The binder covered a surface built around two loops of the target: a short turn carrying a threonine and a methionine, flanked by acidic strand residues, and a largely nonpolar stretch following a helix. The target was a DUF2922 domain-containing protein from Synergistales, and the binder was an antibody Fv.

Target sequence: MATTLRLHFEDTMGEKVTLSLANVRGDLTAQEVQTAMDALVATPVFGYGPAAVLGADLVDRTVTELIAG

Starting antibody: VH: QVQLQQSRAELARPGASVKMSCKASGYTFTDHAMQWVKQRPGQALEWIGYIIPDDGKTKNNQKFKDKATLTADKSSSTAYMQLSSLTSDDSAVYYCARLTFENAYWGQGTTLTVSS VL: DIVLTQSPAILSVTPGDSVSLSCRASQSIGTSLHWYQQRSHESPRLLITYASKSVSGIPSRFSGNGSGTDFTLNINSVETEDFGMYFCQQTFSKPLTFGGGTKLEIK

The predicted pose of the binder on its target:
């Protein structure tokens, strides 16, 4: 099972920006994610300035093989 | 072809208010913030703030928080800026703009003249 | 507020010259610096985004470099249509701010 963390920010121009992190722990808590997002707003590291947290979600993908090949 | 069409020049007296408009076309109006910028003759551009048309949220430069009020009408794809308590310092060209990390689109500007 | 200081204030050149315009930020802004052209009686036109990235529809004679506090706009072989004002803008933090401009004029 591959779990992707999506981090949703508003940048300094009011534009929506989403950062995706693959293969994260499926048991991440909202508090852990909020803390990381607040740090990214305080100390930008990606060459642009996220200004505010909008939200975050975990996306799980499960593949069920119907015919083995 | 993104286009931002601004309302025509305004002449106002000190103490009055004016409301200018910026009609957007060529893109989904609710997908992007709309910026407002002031430019007095011979002076640097000043960022006033932006509005997010989808939910009506605004972020204003503190310098303009009691001067400019930003609104948007989704049904007409039009952003508005109201300037209150006008003084001669408010005489300027005002631009609306859509700024993204890849492109910028600017209206043609609305000239405001405040005189007694 | 982040102050952007542009120099020189006026740059007089002959068409065909190559020039460099400077923008200095009062604190590090990474690469969140953008260059605009404004011809007389026109709205601003974006030339370079994020210090060095090209913008669709802008002639390749415009290029940018720099990071942190010192940024440069280069114009190789100035054409007559290039005369006008040039502004830098930062989007690192609110309030968004602009430089005072450099006027590029014919010698």
């Amino acid at each position: 099972m591959a779990t992707t963390l999506r981090l949703h920010f508003e940048d300094t121009m009011g534009e929506k920006v989403t950062l995706s992190l693959a293969n994260v722990r499926g048991d991440l808590t909202a508090q852990e994610v909020q803390t990381a997002m607040d740090a990214l707003v305080a100390t930008p590291v990606f060459g642009y300035g996220p200004a505010a947290v909008l939200g975050a979600d975990l996306v799980d993908r499960t593949v069920t093989e119907l015919i083995a090949g | 072809q993104v286009q931002l069409q601004q309302s025509r020049a305004e002449l106002a007296r000190p103490g009055a208010s004016v409301k200018m408009s910026c009609k957007a076309s060529g893109y989904t109006f609710t997908d992007h913030a709309m910026q407002w910028v002031k430019q007095r003759p011979g002076q640097a551009l000043e960022w006033i703030g932006y509005i997010i048309p989808d939910d009506g949220k605004t972020k204003n430069n503190q310098k303009f928080k009691d001067k400019a009020t930003l609104t948007a009408d989704k049904s007409s794809s039009t952003a508005y800026m109201q300037l209150s308590s006008l003084t001669s310092d408010d005489s300027a060209v005002y631009y609306c703009a859509r700024l993204t990390f890849e492109n910028a689109y600017w209206g043609q500007g609305t000239t405001l003249t405040v005189s007694s | 507020d982040i102050v952007l200081t542009q120099s020189p204030a006026i740059l007089s050149v002959t068409p065909g010259d190559s020039v460099s315009l400077s923008c200095r930020a009062s604190q590090s802004i990474g690469t969140s610096l953008h260059w605009y052209q404004q011809r007389s009686h026109e709205s601003p036109r974006l030339l370079i985004t994020y210090a060095s990235k090209s913008v669709s529809g802008i002639p390749s004679r415009f290029s940018g470099n720099g990071s942190g506090t010192d940024f440069t706009l280069n114009i190789n072989s100035v054409e007559t249509e290039d005369f006008g004002m040039y502004f830098c803008q930062q989007t690192f933090s609110k309030p968004l701010t602009f430089g005072g401009g450099t006027k590029l004029e014919i010698k």

Antibody residues carry H: or L: for heavy or light chain and are numbered sequentially along each, while unprefixed residues belong to the target. All structures and outcomes came from computational prediction, not from experiment. Each candidate was compared with its parent, the best design up to then.

The first candidate, H:Tyr50Thr/H:Thr100Trp, was predicted to impair binding severely. In CDR-H2, H:Tyr50 had hydrogen-bonded to Glu10 and rested against Met13 and Gly14, while H:Thr100 in CDR-H3 only grazed Met13 and Glu15. The candidate could not be placed reliably, but threonine was plausibly too short to replace the ring.

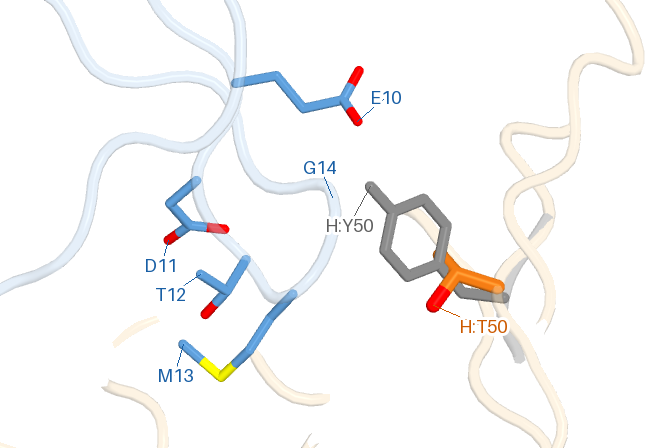
H:Tyr50Thr is overlaid on the parent's pose near Glu10, Met13 and Gly14, with the old side chain gray, the new one orange and target residues blue. These views use one predicted model apiece and draw its polar contacts as dashes; the description keeps to bonds found in a majority of the models.

H:Tyr50Leu/L:Tyr50Phe/L:Ser93Ala also brought a large predicted loss, with no trustworthy pose. Leucine lacked the hydroxyl that had reached Glu10. Phenylalanine kept the CDR-L2 ring that had met Tyr48, and L:Ser93 in CDR-L3 had hardly contacted Thr12, so suspicion fell mainly on the heavy-chain swap.

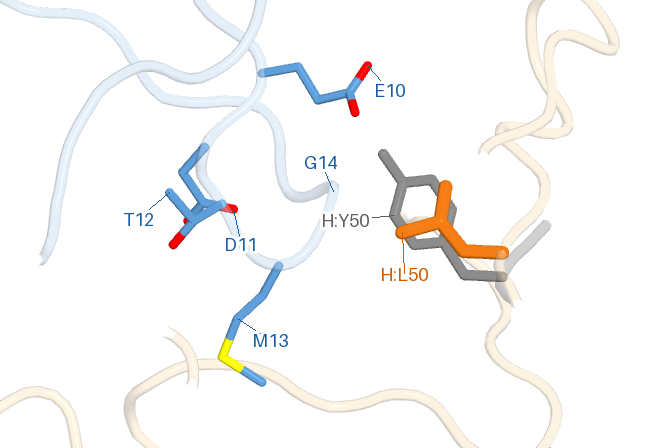
H:Tyr50Leu is shown beside Glu10, Met13 and Gly14.

L:Phe92Leu/L:Lys94Leu, both in CDR-L3, left predicted binding essentially unchanged. L:Leu92 lay against Pro44 as phenylalanine had, L:Leu94 kept the Thr12 contact and added Ala51, and H:Leu99 settled against Met13. Aliphatic side chains apparently sufficed here, but the parent stayed.

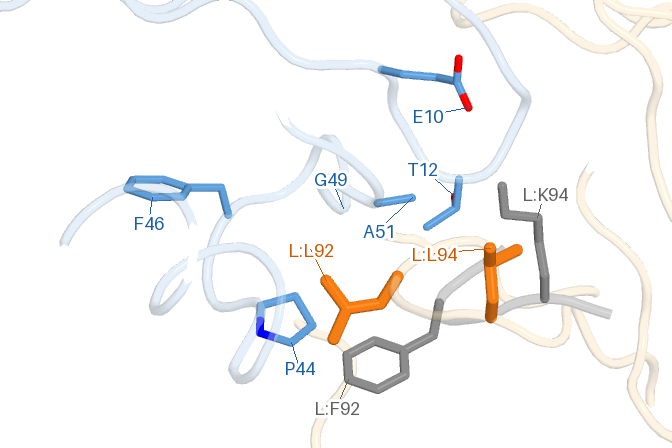
L:Phe92Leu and L:Lys94Leu are shown with Thr12, Pro44 and Ala51.

H:Thr100Ile/L:Tyr50Trp/L:Phe92Gln was predicted to impair binding. It put a larger ring where L:Tyr50 had met Tyr48, a polar amide where L:Phe92 had met Pro44, and a greasier residue near Met13 and Glu15. Without a dependable pose, the cause remained open.

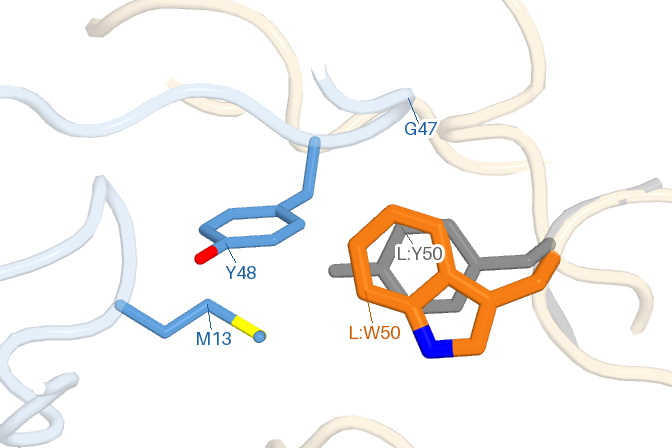
L:Tyr50Trp is superimposed on the parent's pose near Gly47 and Tyr48.

Predicted binding fell sharply with H:Thr100Phe/L:Ser32Asp, and the pose was again uncertain. In CDR-L1, L:Ser32 had hydrogen-bonded to the Gly47 backbone. Aspartate cannot donate such a bond and is costly to bury, though the added bulk in CDR-H3 could also have been responsible.

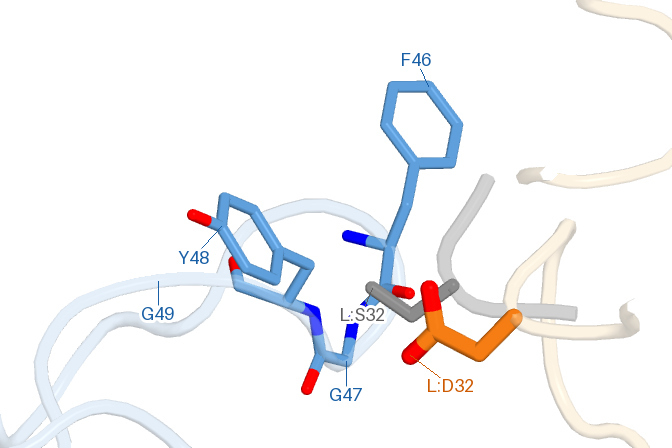
L:Ser32Asp is shown next to Phe46, Gly47 and Tyr48.

L:Gly30Ile/L:Lys94Arg was predicted to improve binding and became the parent. The CDR-L1 glycine had made no lasting contact, whereas isoleucine met the nonpolar Val45 and Phe46. Lysine had simply leaned on Thr12; arginine also formed a salt bridge with Glu10 and hydrogen-bonded to the backbone of Asp11 and Thr12, as suits its broad guanidinium group. L:Tyr50 additionally reached Gly47. Either swap, or both, could have supplied the gain.

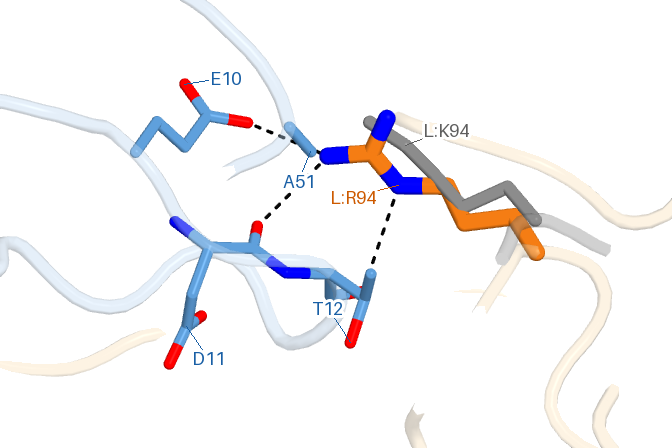
L:Lys94Arg is shown with Glu10, Asp11 and Thr12.

For H:Tyr50Ser/H:Thr100Pro, the prediction was greatly impaired binding, with no credible placement. Serine kept a hydroxyl but probably could neither reach Glu10 nor cover Met13 and Gly14. Proline, at the edge of the interface, may have distorted CDR-H3.

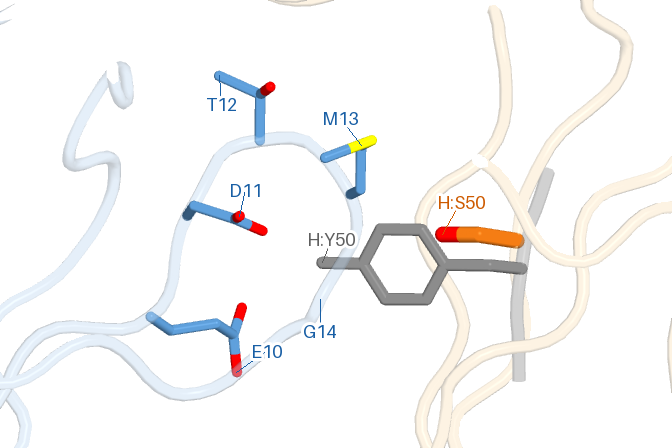
H:Tyr50Ser is shown near Glu10, Met13 and Gly14.

H:His32Trp/L:Tyr50Leu/L:Arg94Leu was likewise predicted to impair binding heavily and gave no reliable pose. It replaced the CDR-H1 histidine bonded to Glu15, the ring against Gly47 and Tyr48, and the arginine paired with Glu10. Leucine had been tolerated at L:94 earlier, which suggested that the other swaps contributed.

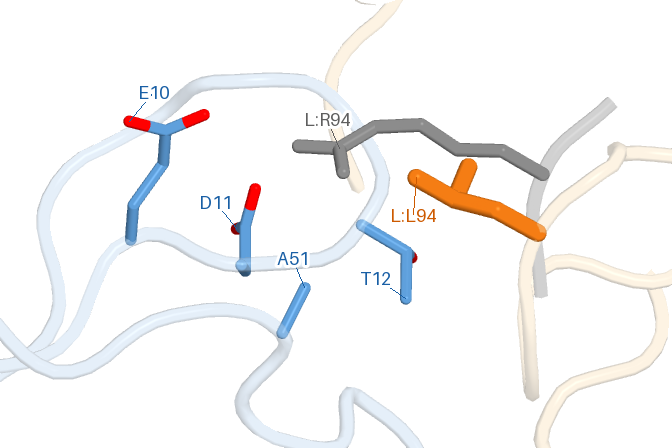
L:Arg94Leu is shown beside Glu10, Asp11 and Thr12.

A steep predicted drop followed H:Tyr50Ala/H:Leu99Val/L:Ser32Asn, whose position on the target was unresolved. Alanine removed the ring over Met13 and Gly14, valine shortened a CDR-H3 residue near Met13, and asparagine enlarged the partner of Gly47. The lost ring was a likely contributor.

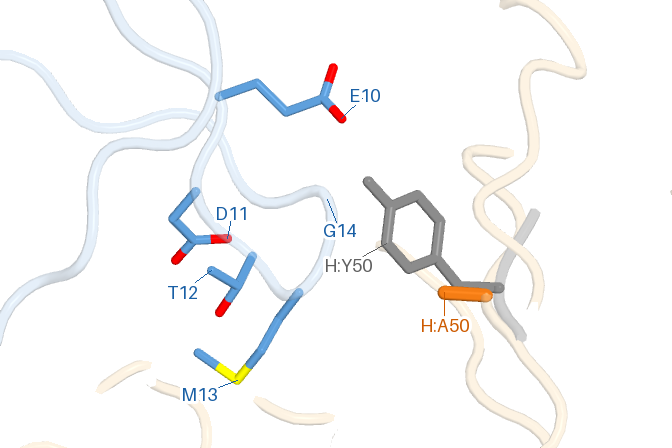
H:Tyr50Ala is overlaid on the parent's pose near Glu10, Met13 and Gly14.

H:Gln35Met/H:Tyr50Gln was predicted to impair binding. In CDR-H1, methionine lost glutamine's hydrogen bond to the Met13 backbone and found no stable replacement. H:Gln50 bonded to the Thr12 backbone but gave up tyrosine's contacts with Glu10, Met13 and Gly14. Although H:Phe101 reached Met13, H:His32 and H:Ala33 lost contacts with Gly14 and Glu15, suggesting a looser hold on the whole turn.

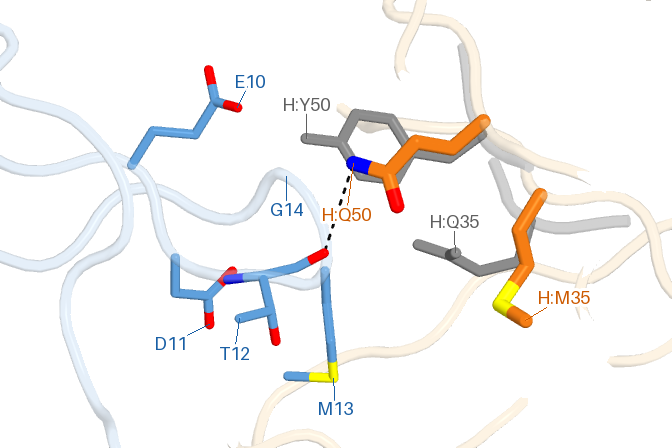
H:Gln35Met and H:Tyr50Gln are shown around Thr12, Met13 and Gly14.

With H:Leu99Trp/L:Phe92Leu, predicted binding improved, and this candidate became the parent. Tryptophan lay firmly against Met13, which leucine had only brushed, and L:Leu92 added Gly47 to the Pro44 contact. H:Phe101 also met Lys16, and L:Ser32 nestled against Gly47. An indole suits methionine's flexible, sulfur-bearing side chain, and L:Phe92Leu had appeared in a neutral pair, so tryptophan was the likelier contributor, though it was not tested alone.

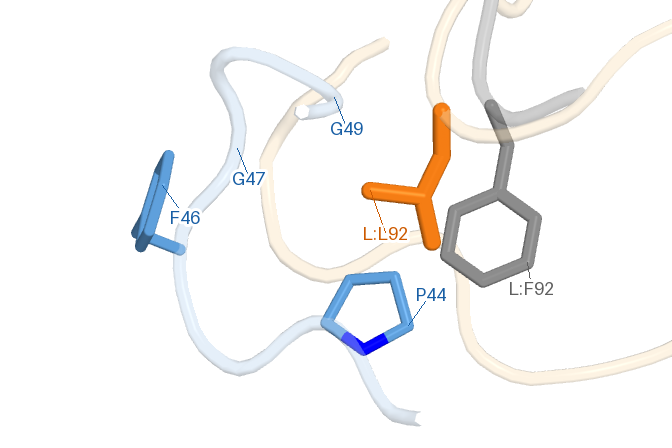
L:Phe92Leu is shown with Pro44 and Gly47.

H:Ala33Ser/L:Ser32His was predicted to impair binding. In CDR-H1, serine kept alanine's contacts with Gly14 and Glu15 and added hydrogen bonds to Glu15 and the Met13 backbone. Histidine kept the Gly47 backbone bond, added one to Gly49, and leaned on Tyr48 instead of Gly47. However, H:Phe101 lost Lys16 and Val17, and L:Ile30 lost Phe46. The extra hydrogen bonds apparently did not repay the poorer fit nearby.

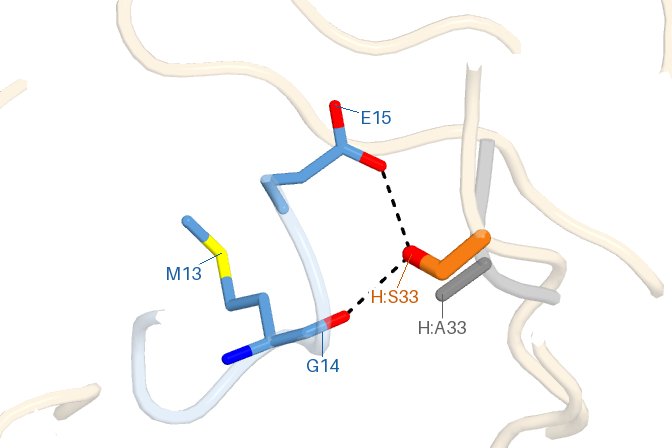
H:Ala33Ser is shown beside Met13, Gly14 and Glu15.

L:Ile30Tyr/L:Ser32Val also weakened predicted binding. Tyrosine met only Pro44, where isoleucine had covered Val45, Phe46 and Gly47. Valine still touched Gly47 but had no hydroxyl for its backbone. H:Phe101 lost Lys16, and L:Lys53 lost a hydrogen bond to Tyr48. This loop seemed to prefer a compact hydrophobic residue beside a small polar one.

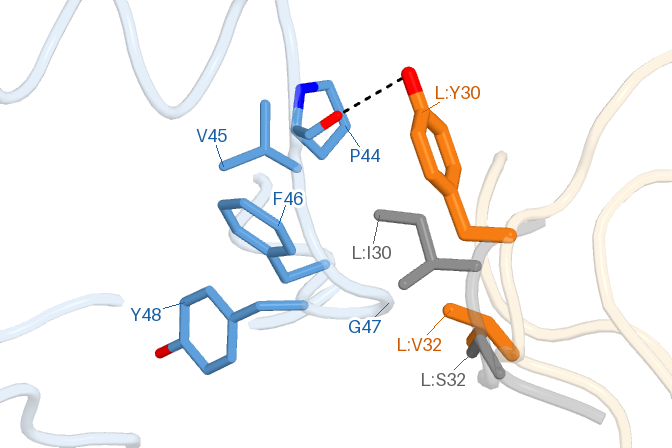
L:Ile30Tyr and L:Ser32Val are shown along Pro44, Val45, Phe46 and Gly47.

H:Tyr50Trp/H:Asp55Ser/L:Ser93Arg was predicted to improve binding and took over as the parent. Tryptophan still covered Met13 and Gly14, lay against Glu10 rather than hydrogen-bonding to it, and bonded to the Thr12 backbone. L:Arg93 reached the backbone of the helical Ala42, whereas serine had only skimmed Thr12. Neither residue at H:55 in CDR-H2 engaged the target consistently. L:Arg94 lost its salt bridge and backbone bonds, so these were evidently dispensable here. Ring size seemed to matter more at H:50 than the hydroxyl, although no swap was isolated.

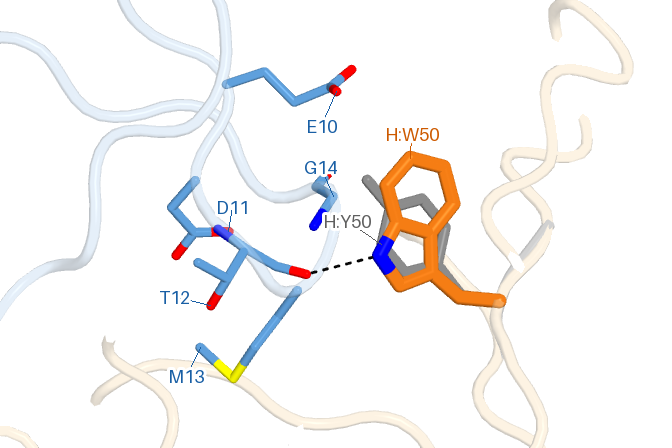
H:Tyr50Trp is shown with Glu10, Thr12, Met13 and Gly14.

H:Trp50Ser/L:Tyr50Ile/L:Arg94Tyr was predicted to impair binding drastically, and no convincing pose emerged. It removed the rings covering Met13 and Gly14 on one loop and Gly47 and Tyr48 on the other, and set a new ring beside Thr12. The lost aromatic surface was a plausible cause.

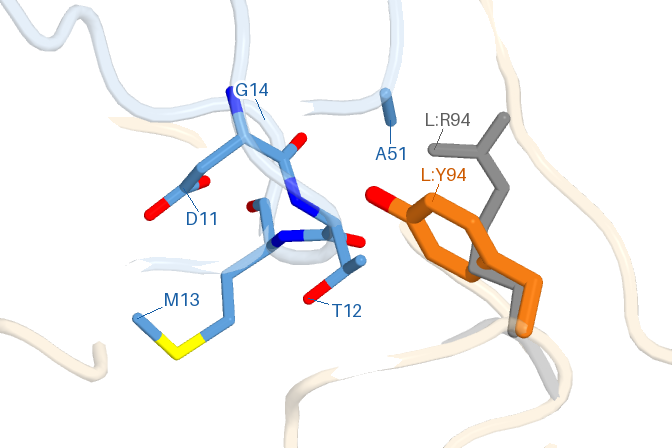
L:Arg94Tyr is superimposed on the parent's pose near Asp11, Thr12 and Ala51.

The best design therefore carried H:Tyr50Trp/H:Asp55Ser/H:Leu99Trp and L:Gly30Ile/L:Phe92Leu/L:Ser93Arg/L:Lys94Arg. It was predicted to bind far better than the start, with moderate confidence in the modelled interface.

Final antibody: VH: QVQLQQSRAELARPGASVKMSCKASGYTFTDHAMQWVKQRPGQALEWIGWIIPDSGKTKNNQKFKDKATLTADKSSSTAYMQLSSLTSDDSAVYYCARWTFENAYWGQGTTLTVSS VL: DIVLTQSPAILSVTPGDSVSLSCRASQSIITSLHWYQQRSHESPRLLITYASKSVSGIPSRFSGNGSGTDFTLNINSVETEDFGMYFCQQTLRRPLTFGGGTKLEIK

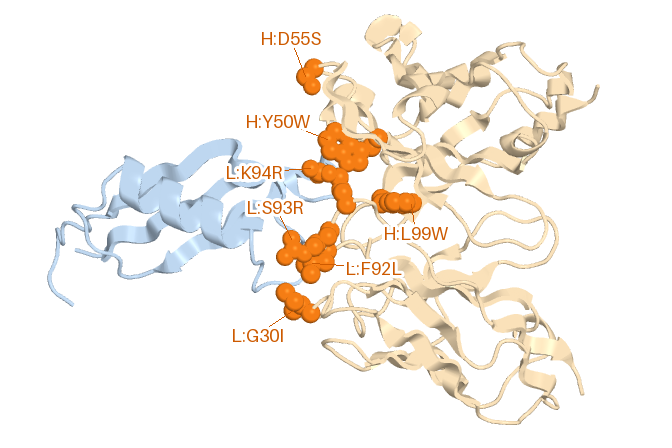
The final complex is shown with the target pale blue, the binder pale orange and side chains differing from the start as orange spheres.

Overall, the predictions favored enclosing the Met13 turn with large aromatics at H:50 and H:99. Around it, they kept H:Gln35 and the backbones of H:Ala33 and L:Thr91 bonded to the target, with H:His32 meeting Glu15 and H:Lys57 pairing with Glu10. Along Pro44 to Tyr48, they favored aliphatic residues at L:30 and L:92, a small hydrogen-bonding serine at L:32 and tyrosine at L:50, with L:Arg93 reaching Ala42. Above all, they argued against nonaromatic residues at H:50. Every candidate altering H:Thr100, L:Ser32 or L:Tyr50 also fared worse, though always alongside other swaps, and added hydrogen bonds were no assurance of better predicted binding when neighboring contacts were lost.